A phenylalanine sits in a loop of this target, a bacterial transcriptional activator domain-containing protein, next to a stretch of helical surface. The starting design, a 64-residue minibinder, gathers several side chains around that ring and lays its first two helices against the neighboring surface.

Target sequence: MTRALEKGRVLLDSLPYPERPDNHFVVDPDKFDFYAMDCYRLIGDDSLAEMHATEIIRKTTAPDGTSQSPMRTAEATLTLAVVEARRGDLDQSLVYADQALAIDRRSRPSLLLIGTELDGELRQRYPRDSLATEFRQSLVAATA

Starting binder: GMTIEDFQELFREFARPLTSPESIAALFVPFRRMLRDSGLASEEDFRRLDEAYREVMEEFRRNN

Here is the predicted structure of the unmutated complex.
Amino acid sequence: MTRALEKGRVLLDSLPYPERPDNHFVVDPDKFDFYAMDCYRLIGDDSLAEMHATEIIRKTTAPDGTSQSPMRTAEATLTLAVVEARRGDLDQSLVYADQALAIDRRSRPSLLLIGTELDGELRQRYPRDSLATEFRQSLVAATA
Amino acid sequence: GMTIEDFQELFREFARPLTSPESIAALFVPFRRMLRDSGLASEEDFRRLDEAYREVMEEFRRNN
Repeated sequence: MTRALEKGRVLLDSLPYPERPDNHFVVDPDKFDFYAMDCYRLIGDDSLAEMHATEIIRKTTAPDGTSQSPMRTAEATLTLAVVEARRGDLDQSLVYADQALAIDRRSRPSLLLIGTELDGELRQRYPRDSLATEFRQSLVAATA
Repeated sequence: GMTIEDFQELFREFARPLTSPESIAALFVPFRRMLRDSGLASEEDFRRLDEAYREVMEEFRRNN
């Protein structure tokens, strides 16, 4: 398992940059962190998911603290909430969750998808914590 | 960059630890998006990626 995941990481890390003239696929380096974040979050590599999410937040946040790409910033912040929930830090998870949902947005498929993943993690790991289980209500309210 | 064969293998490697059909389907979304966004993929390339997805899903169902 660990060696198979390492092979996958090597292949994924090669996508943003052409290595040979004959290669068919070059991933836009500006989009690479978004794809990697989603993939690593979904397979449960929390360290790599966190690394890419943090880089997205850095790239999309202006020096004055405003986001130049609010949806992408929100998706990355929700990914950090998932990582913290898995890691056992409910308080930090809910801080990230609140930050992500504070972005004024129309309902978005990817934000709802990651938010539903977070809801699942919170219910599984913190089933008796009312703040954790009430997250679903916040998600519905923010995406309605 | 990589060939479509490399991309199929990448999907298989990332899908291997997944434990539900829902998570495998969710992983396929960014993979198909990566191929589309490359701007270089042919209809054959999409068909081959779809084949890898179907094969992974079928193997998962046989083992579960």

Every structure and binding effect here comes from a prediction model, so each is at best a reasonable guess, and none has been measured. Substitutions are always in the binder, and each round is compared with the running best.

The first round makes Gly1→Trp and Ala41→Tyr, and the design is far less likely to bind, by the model. Gly1 had a backbone hydrogen bond with the target's Tyr17, and Ala41 grazed its Phe25. The variant has no reliable placement, perhaps because one or both of these loop positions lack room for a large ring.

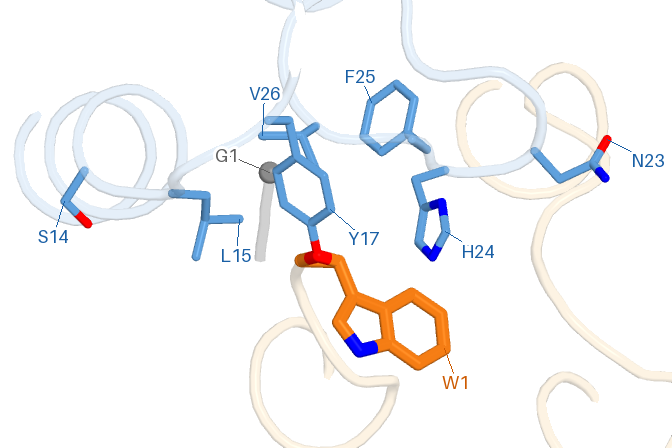
Gly1→Trp near the target's Tyr17, His24 and Phe25, with the old side chain in gray, the new one in orange and target residues in blue. Each close-up shows one of several predicted models, with close polar atoms joined by dashes; a bond that most other predictions lack is treated as absent in the text.

Met34→Val with Leu40→His ranks far worse. Met34 lay against the target's Tyr35, while Leu40 only brushed its His24. The model can no longer settle on a binding arrangement. Valine is shorter than methionine and less comfortable in a helix, though the histidine could also be responsible.

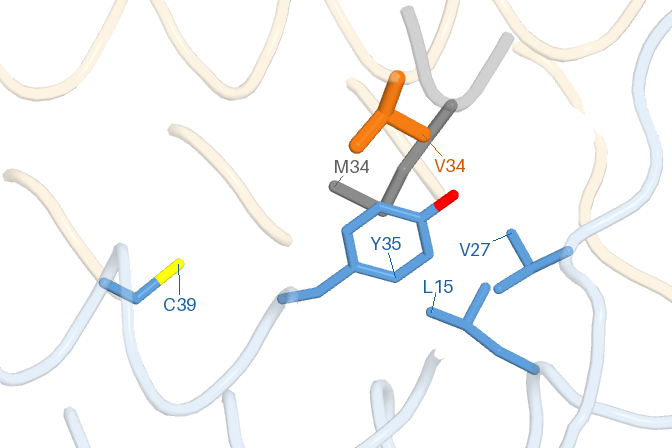
Met34→Val with the target's Leu15, Val27, Tyr35 and Cys39.

Leu10→Tyr and Glu13→Gln are predicted to be strongly deleterious, leaving the binder's position uncertain. Leu10 nestled against the target's Gly8, Leu11 and Leu12, and Glu13 against its Ala4. A leucine fitted so close to the target's helix may be hard to replace with a long, rigid ring.

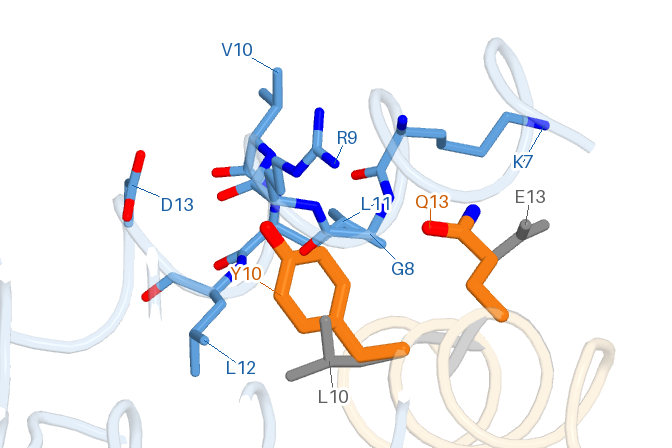
Leu10→Tyr and Glu13→Gln, laid onto the earlier pose, near the target's Gly8, Leu11 and Leu12.

Arg36→Glu is superior by the score and becomes the running best. Neither side chain keeps a contact with the target, so the interface does not explain the gain. Reversing the charge might suit the binder's arginine-rich second helix.

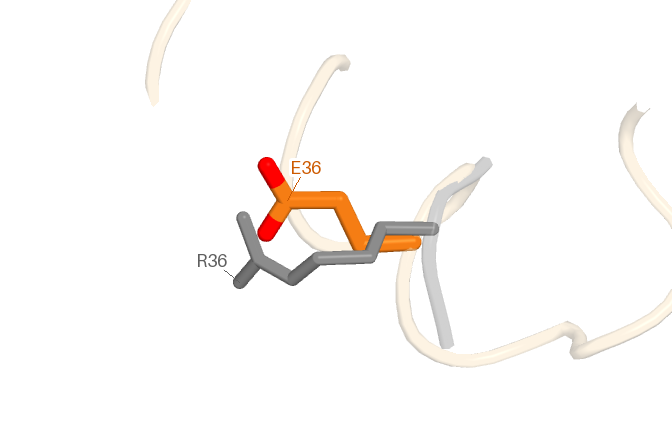
Arg36→Glu, with no target residue close enough to draw.

For Arg16→Leu with Met34→Glu, the predicted effect is strongly negative, and no dependable complex emerges. Arg16 scarcely reached the target's Ala4, whereas Met34 rested on its Tyr35. Putting a charge against that ring is a plausible cause. Both replacements of Met34 have now fared badly, although neither came alone.

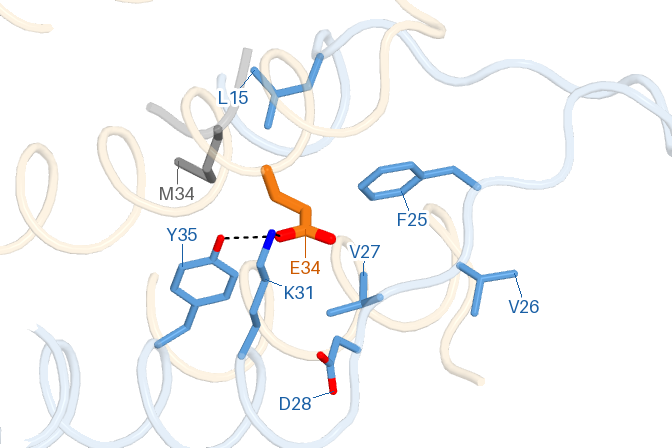
Met34→Glu near the target's Val27, Asp28, Lys31 and Tyr35.

Pro30→His ranks far worse by itself. The compact proline in the second helix fitted against the target's Asp38, Cys39 and Leu42. With histidine the model finds no convincing fit, which suggests that a larger, polar ring cannot be accommodated where the helices come so close.

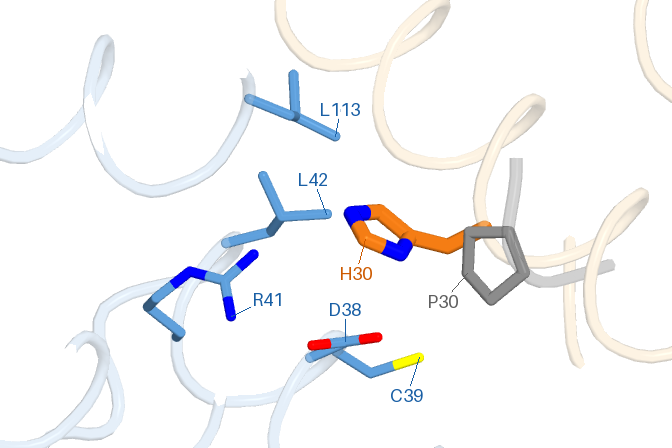
Pro30→His beside the target's Asp38, Cys39 and Leu42.

Met2→Phe is inferior by the score. Like methionine, the phenylalanine touches the target's Leu11 and Leu15. It adds packing on the target's Phe25, and the binder's Pro30 and Met34 gain contacts too, but the backbone hydrogen bond to Phe25 disappears. That bond may be worth more than the extra hydrophobic contact.

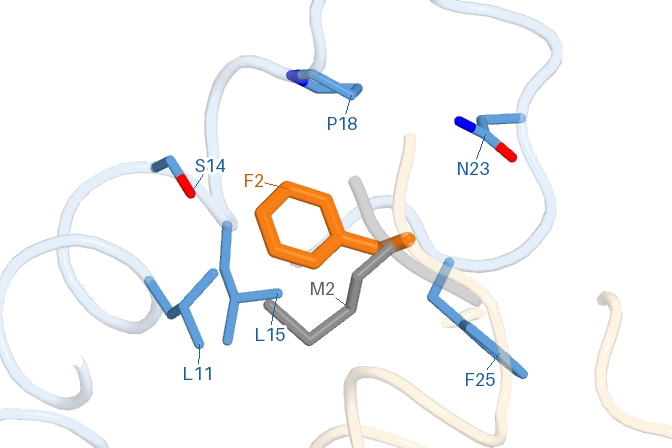
Met2→Phe among the target's Leu11, Leu15 and Phe25.

Gly1→Ser with Pro30→Val is more likely to bind, by the model, and both are carried forward. Position 1 gives up a backbone hydrogen bond, by now with the target's Ser14, and only skims the target's loop. Val30 retains the target's Asp38 but leaves Cys39 and Leu42. Elsewhere, the binder's Pro17 gains packing on the target's Ile43, and its Asp37 on the target's Lys31. Valine is small and nonpolar and restores a backbone NH to the helix, which may help, though the credit cannot be divided.

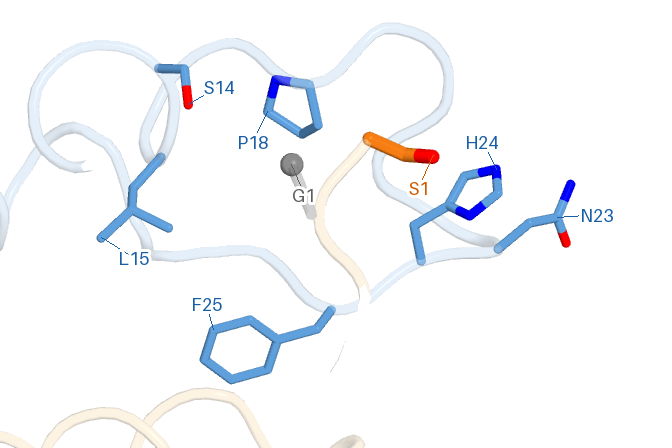
Gly1→Ser near the target's Ser14, Pro18, His24 and Phe25.

Pro17→Lys and Leu18→Ala are predicted to be beneficial and join the running best. Lys17 keeps the contact with the target's Ile43 and also reaches its Met1, while Ala18 largely withdraws from Ile43. The first helix seems to shift: the binder's Leu10 trades the target's Gly8 for Ala4, and its Phe14 gains the target's Leu5. Contacts from the binder's Met2 to Leu15 and from its Glu9 to Lys7 are lost. Lysine's long carbon chain may suit this hydrophobic edge, with its charge left in water.

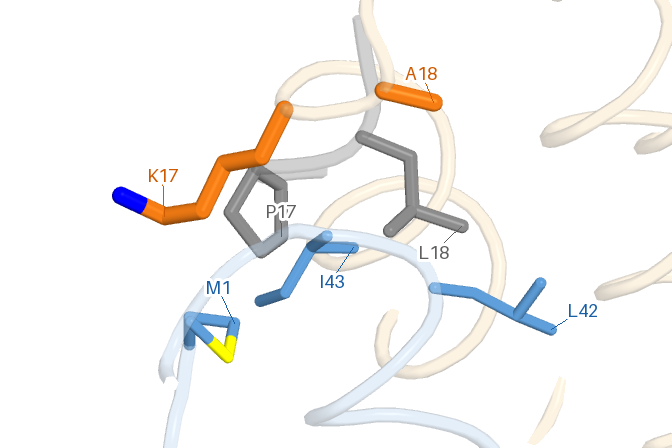
Pro17→Lys and Leu18→Ala by the target's Met1, Leu42 and Ile43.

Lys17→Phe with Asp37→Tyr is far inferior by the score. Phe17 holds on to the target's Met1 and Ile43 and adds Leu5, though the binder's Leu10 leaves Ala4. Asp37 had a salt bridge to the target's Lys31 and a hydrogen bond to its Tyr35, and tyrosine hardly meets either residue. Losing these polar links is the likelier cause.

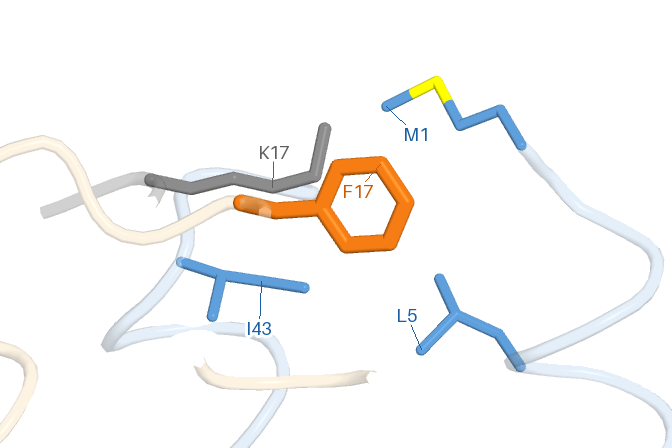
Lys17→Phe with the target's Met1, Leu5 and Ile43.

Asp6→Glu and Lys17→Gly rank worse. Glutamate has the same charge as aspartate, yet it drops the salt bridge to the target's Lys7, so length may matter here. Glycine loses the target's Met1, nearly loses Ile43 and probably loosens the helix. The binder's Leu10 and Leu40 also come away from the target's Ala4 and Phe25, respectively.

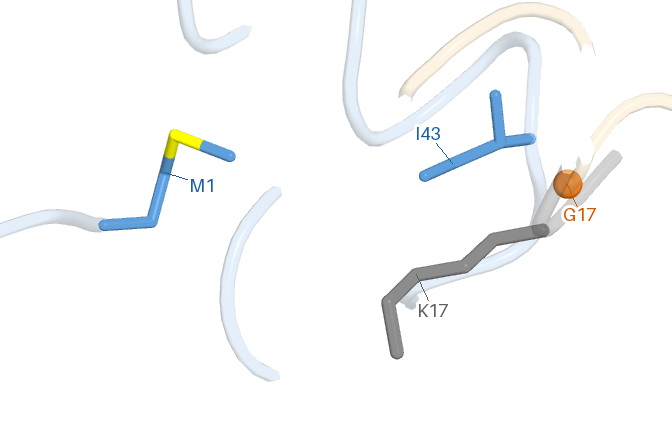
Lys17→Gly next to the target's Met1 and Ile43.

Phe7→Leu with Arg16→Lys is predicted to be neutral, so the running best stands. Leucine takes over the packing against the target's Phe25, suggesting that an aromatic ring is not essential there. Position 16 stays clear of the target with either side chain, and the binder's Met2 picks up the target's Val27.

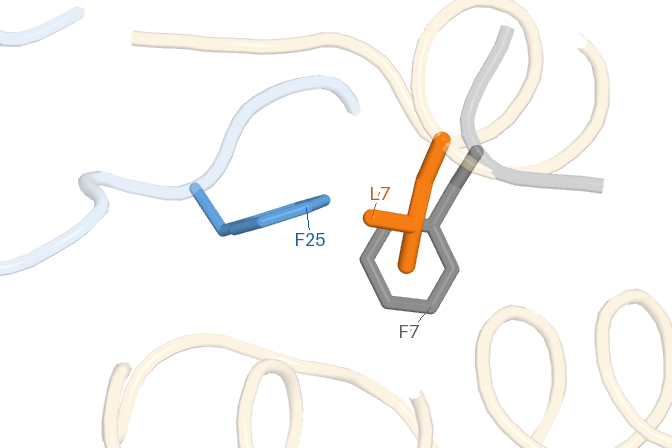
Phe7→Leu beside the target's Phe25.

Ser42→Thr ranks about the same and is not kept. Neither residue at this loop position has a lasting contact with the target, and the extra methyl group appears to matter little.

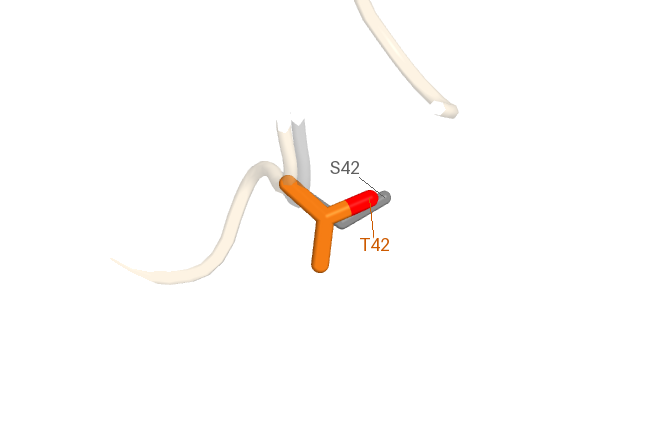
Ser42→Thr, with no target residue near enough to show.

With Glu13→Phe and Ala26→Ile, the design is much less likely to bind, by the model. Glu13 lay against the target's Met1 and hydrogen-bonded to its backbone; phenylalanine cannot make that bond and moves to the target's Thr2 and Leu5. Ile26 extends past the target's Leu42 to Leu113 and Glu117, while the binder's Leu40 slips off Phe25. The missing bond or the added bulk could be to blame.

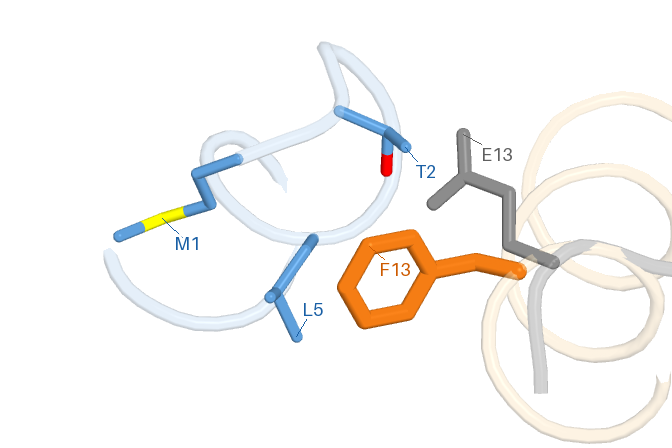
Glu13→Phe near the target's Met1, Thr2 and Leu5.

The predicted effect of Glu13→Trp with Leu27→Met is negative. Tryptophan spreads over the target's Met1, Leu5 and Ile43, but the hydrogen bond to Met1 is again absent. Met27 preserves leucine's contacts with the target's Cys39 and Leu42 and loses Ile43, while the binder's Leu40 gains the target's Val26. Broader packing apparently does not make up for the losses.

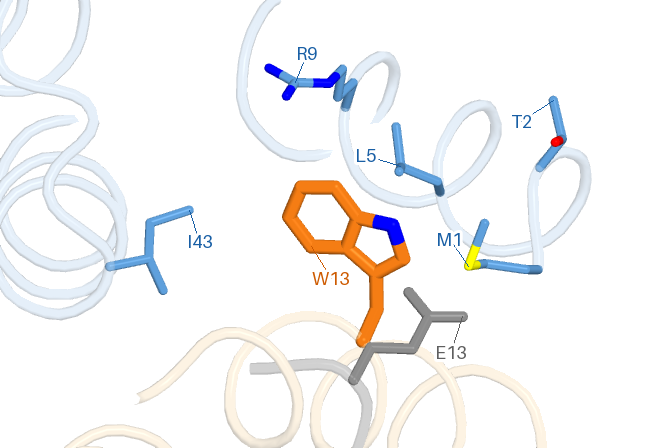
Glu13→Trp with the target's Met1, Leu5, Arg9 and Ile43.

Glu13→Arg and Phe14→Gln rank far worse, with no trustworthy placement on the target. Phe14 filled a mostly hydrophobic patch formed by the target's Met1, Leu5, Cys39, Tyr40 and Ile43, which polar glutamine is presumably ill suited to cover. Arginine also reverses the charge that faced the target's N-terminus.

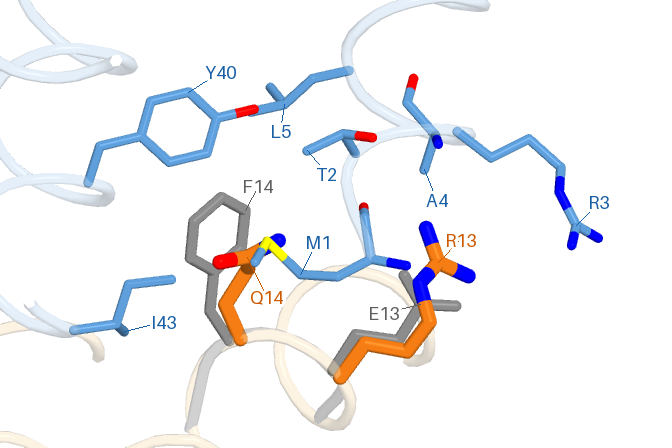
Phe14→Gln and Glu13→Arg, laid onto the earlier pose, near the target's Met1, Leu5, Tyr40 and Ile43.

Ser1→Gly with Phe7→Trp is predicted to be deleterious. Glycine loses serine's light contacts around the target's loop, and tryptophan loses the packing on the target's Phe25. Since leucine and phenylalanine both manage that contact, tryptophan may simply be too large.

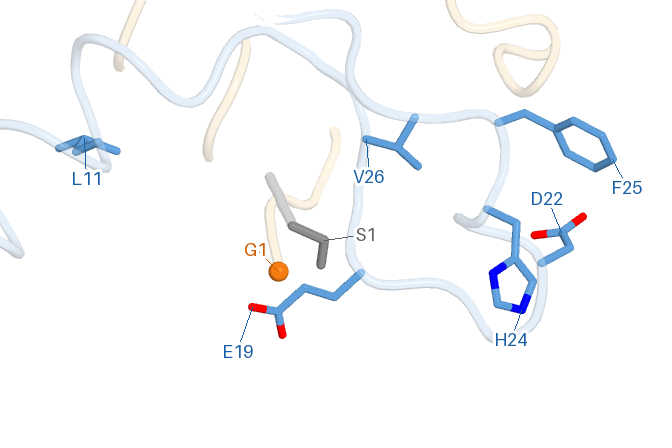
Ser1→Gly near the target's Leu11, His24, Phe25 and Val26.

The best design overall is the one from the ninth round, carrying Gly1→Ser, Pro17→Lys, Leu18→Ala, Pro30→Val and Arg36→Glu. It ranks far better than the start, and the model is confident in its interface.

Final binder: SMTIEDFQELFREFARKATSPESIAALFVVFRRMLEDSGLASEEDFRRLDEAYREVMEEFRRNN

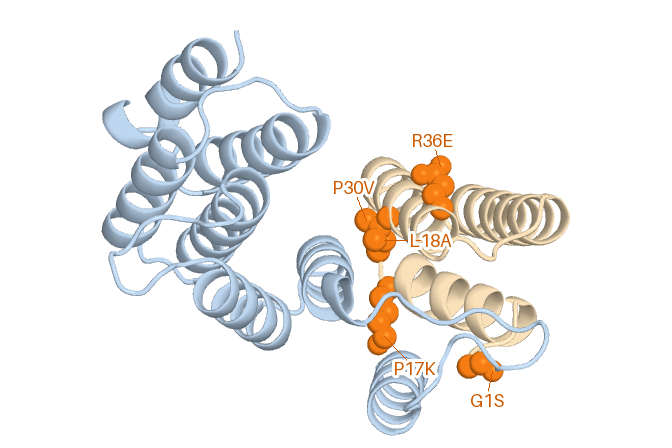
The final complex, with the target in pale blue, the binder in pale orange and side chains that differ from the start as orange spheres.

The predictions favor a binder that covers two hydrophobic areas. Around the target's Phe25, they favor the binder's Ile4, Leu35 and Leu40, with phenylalanine or leucine at position 7 and Met2 making a backbone hydrogen bond. On the helical surface, the binder's Phe14 is central, flanked by Leu10 on the target's Ala4 and Leu5, Lys17 on its Met1 and Ile43, and Leu27 on its Cys39, Leu42 and Ile43. A small nonpolar side chain suits binder position 30, and methionine at 34 suits the target's Tyr35.

Around this core, the model prefers acidic binder residues: Asp6 facing the target's Lys7, Glu13 at the backbone of its Met1, and Asp37 meeting its Lys31 and Tyr35. Away from the interface, it prefers glutamate to arginine at position 36. It disfavors bulky rings in tight spots, polar groups in the hydrophobic core, and extra packing gained at the cost of a hydrogen bond or salt bridge. Most of these preferences are inferred from paired substitutions, so the warnings that stand most firmly are the two tested alone, against histidine at position 30 and phenylalanine at position 2.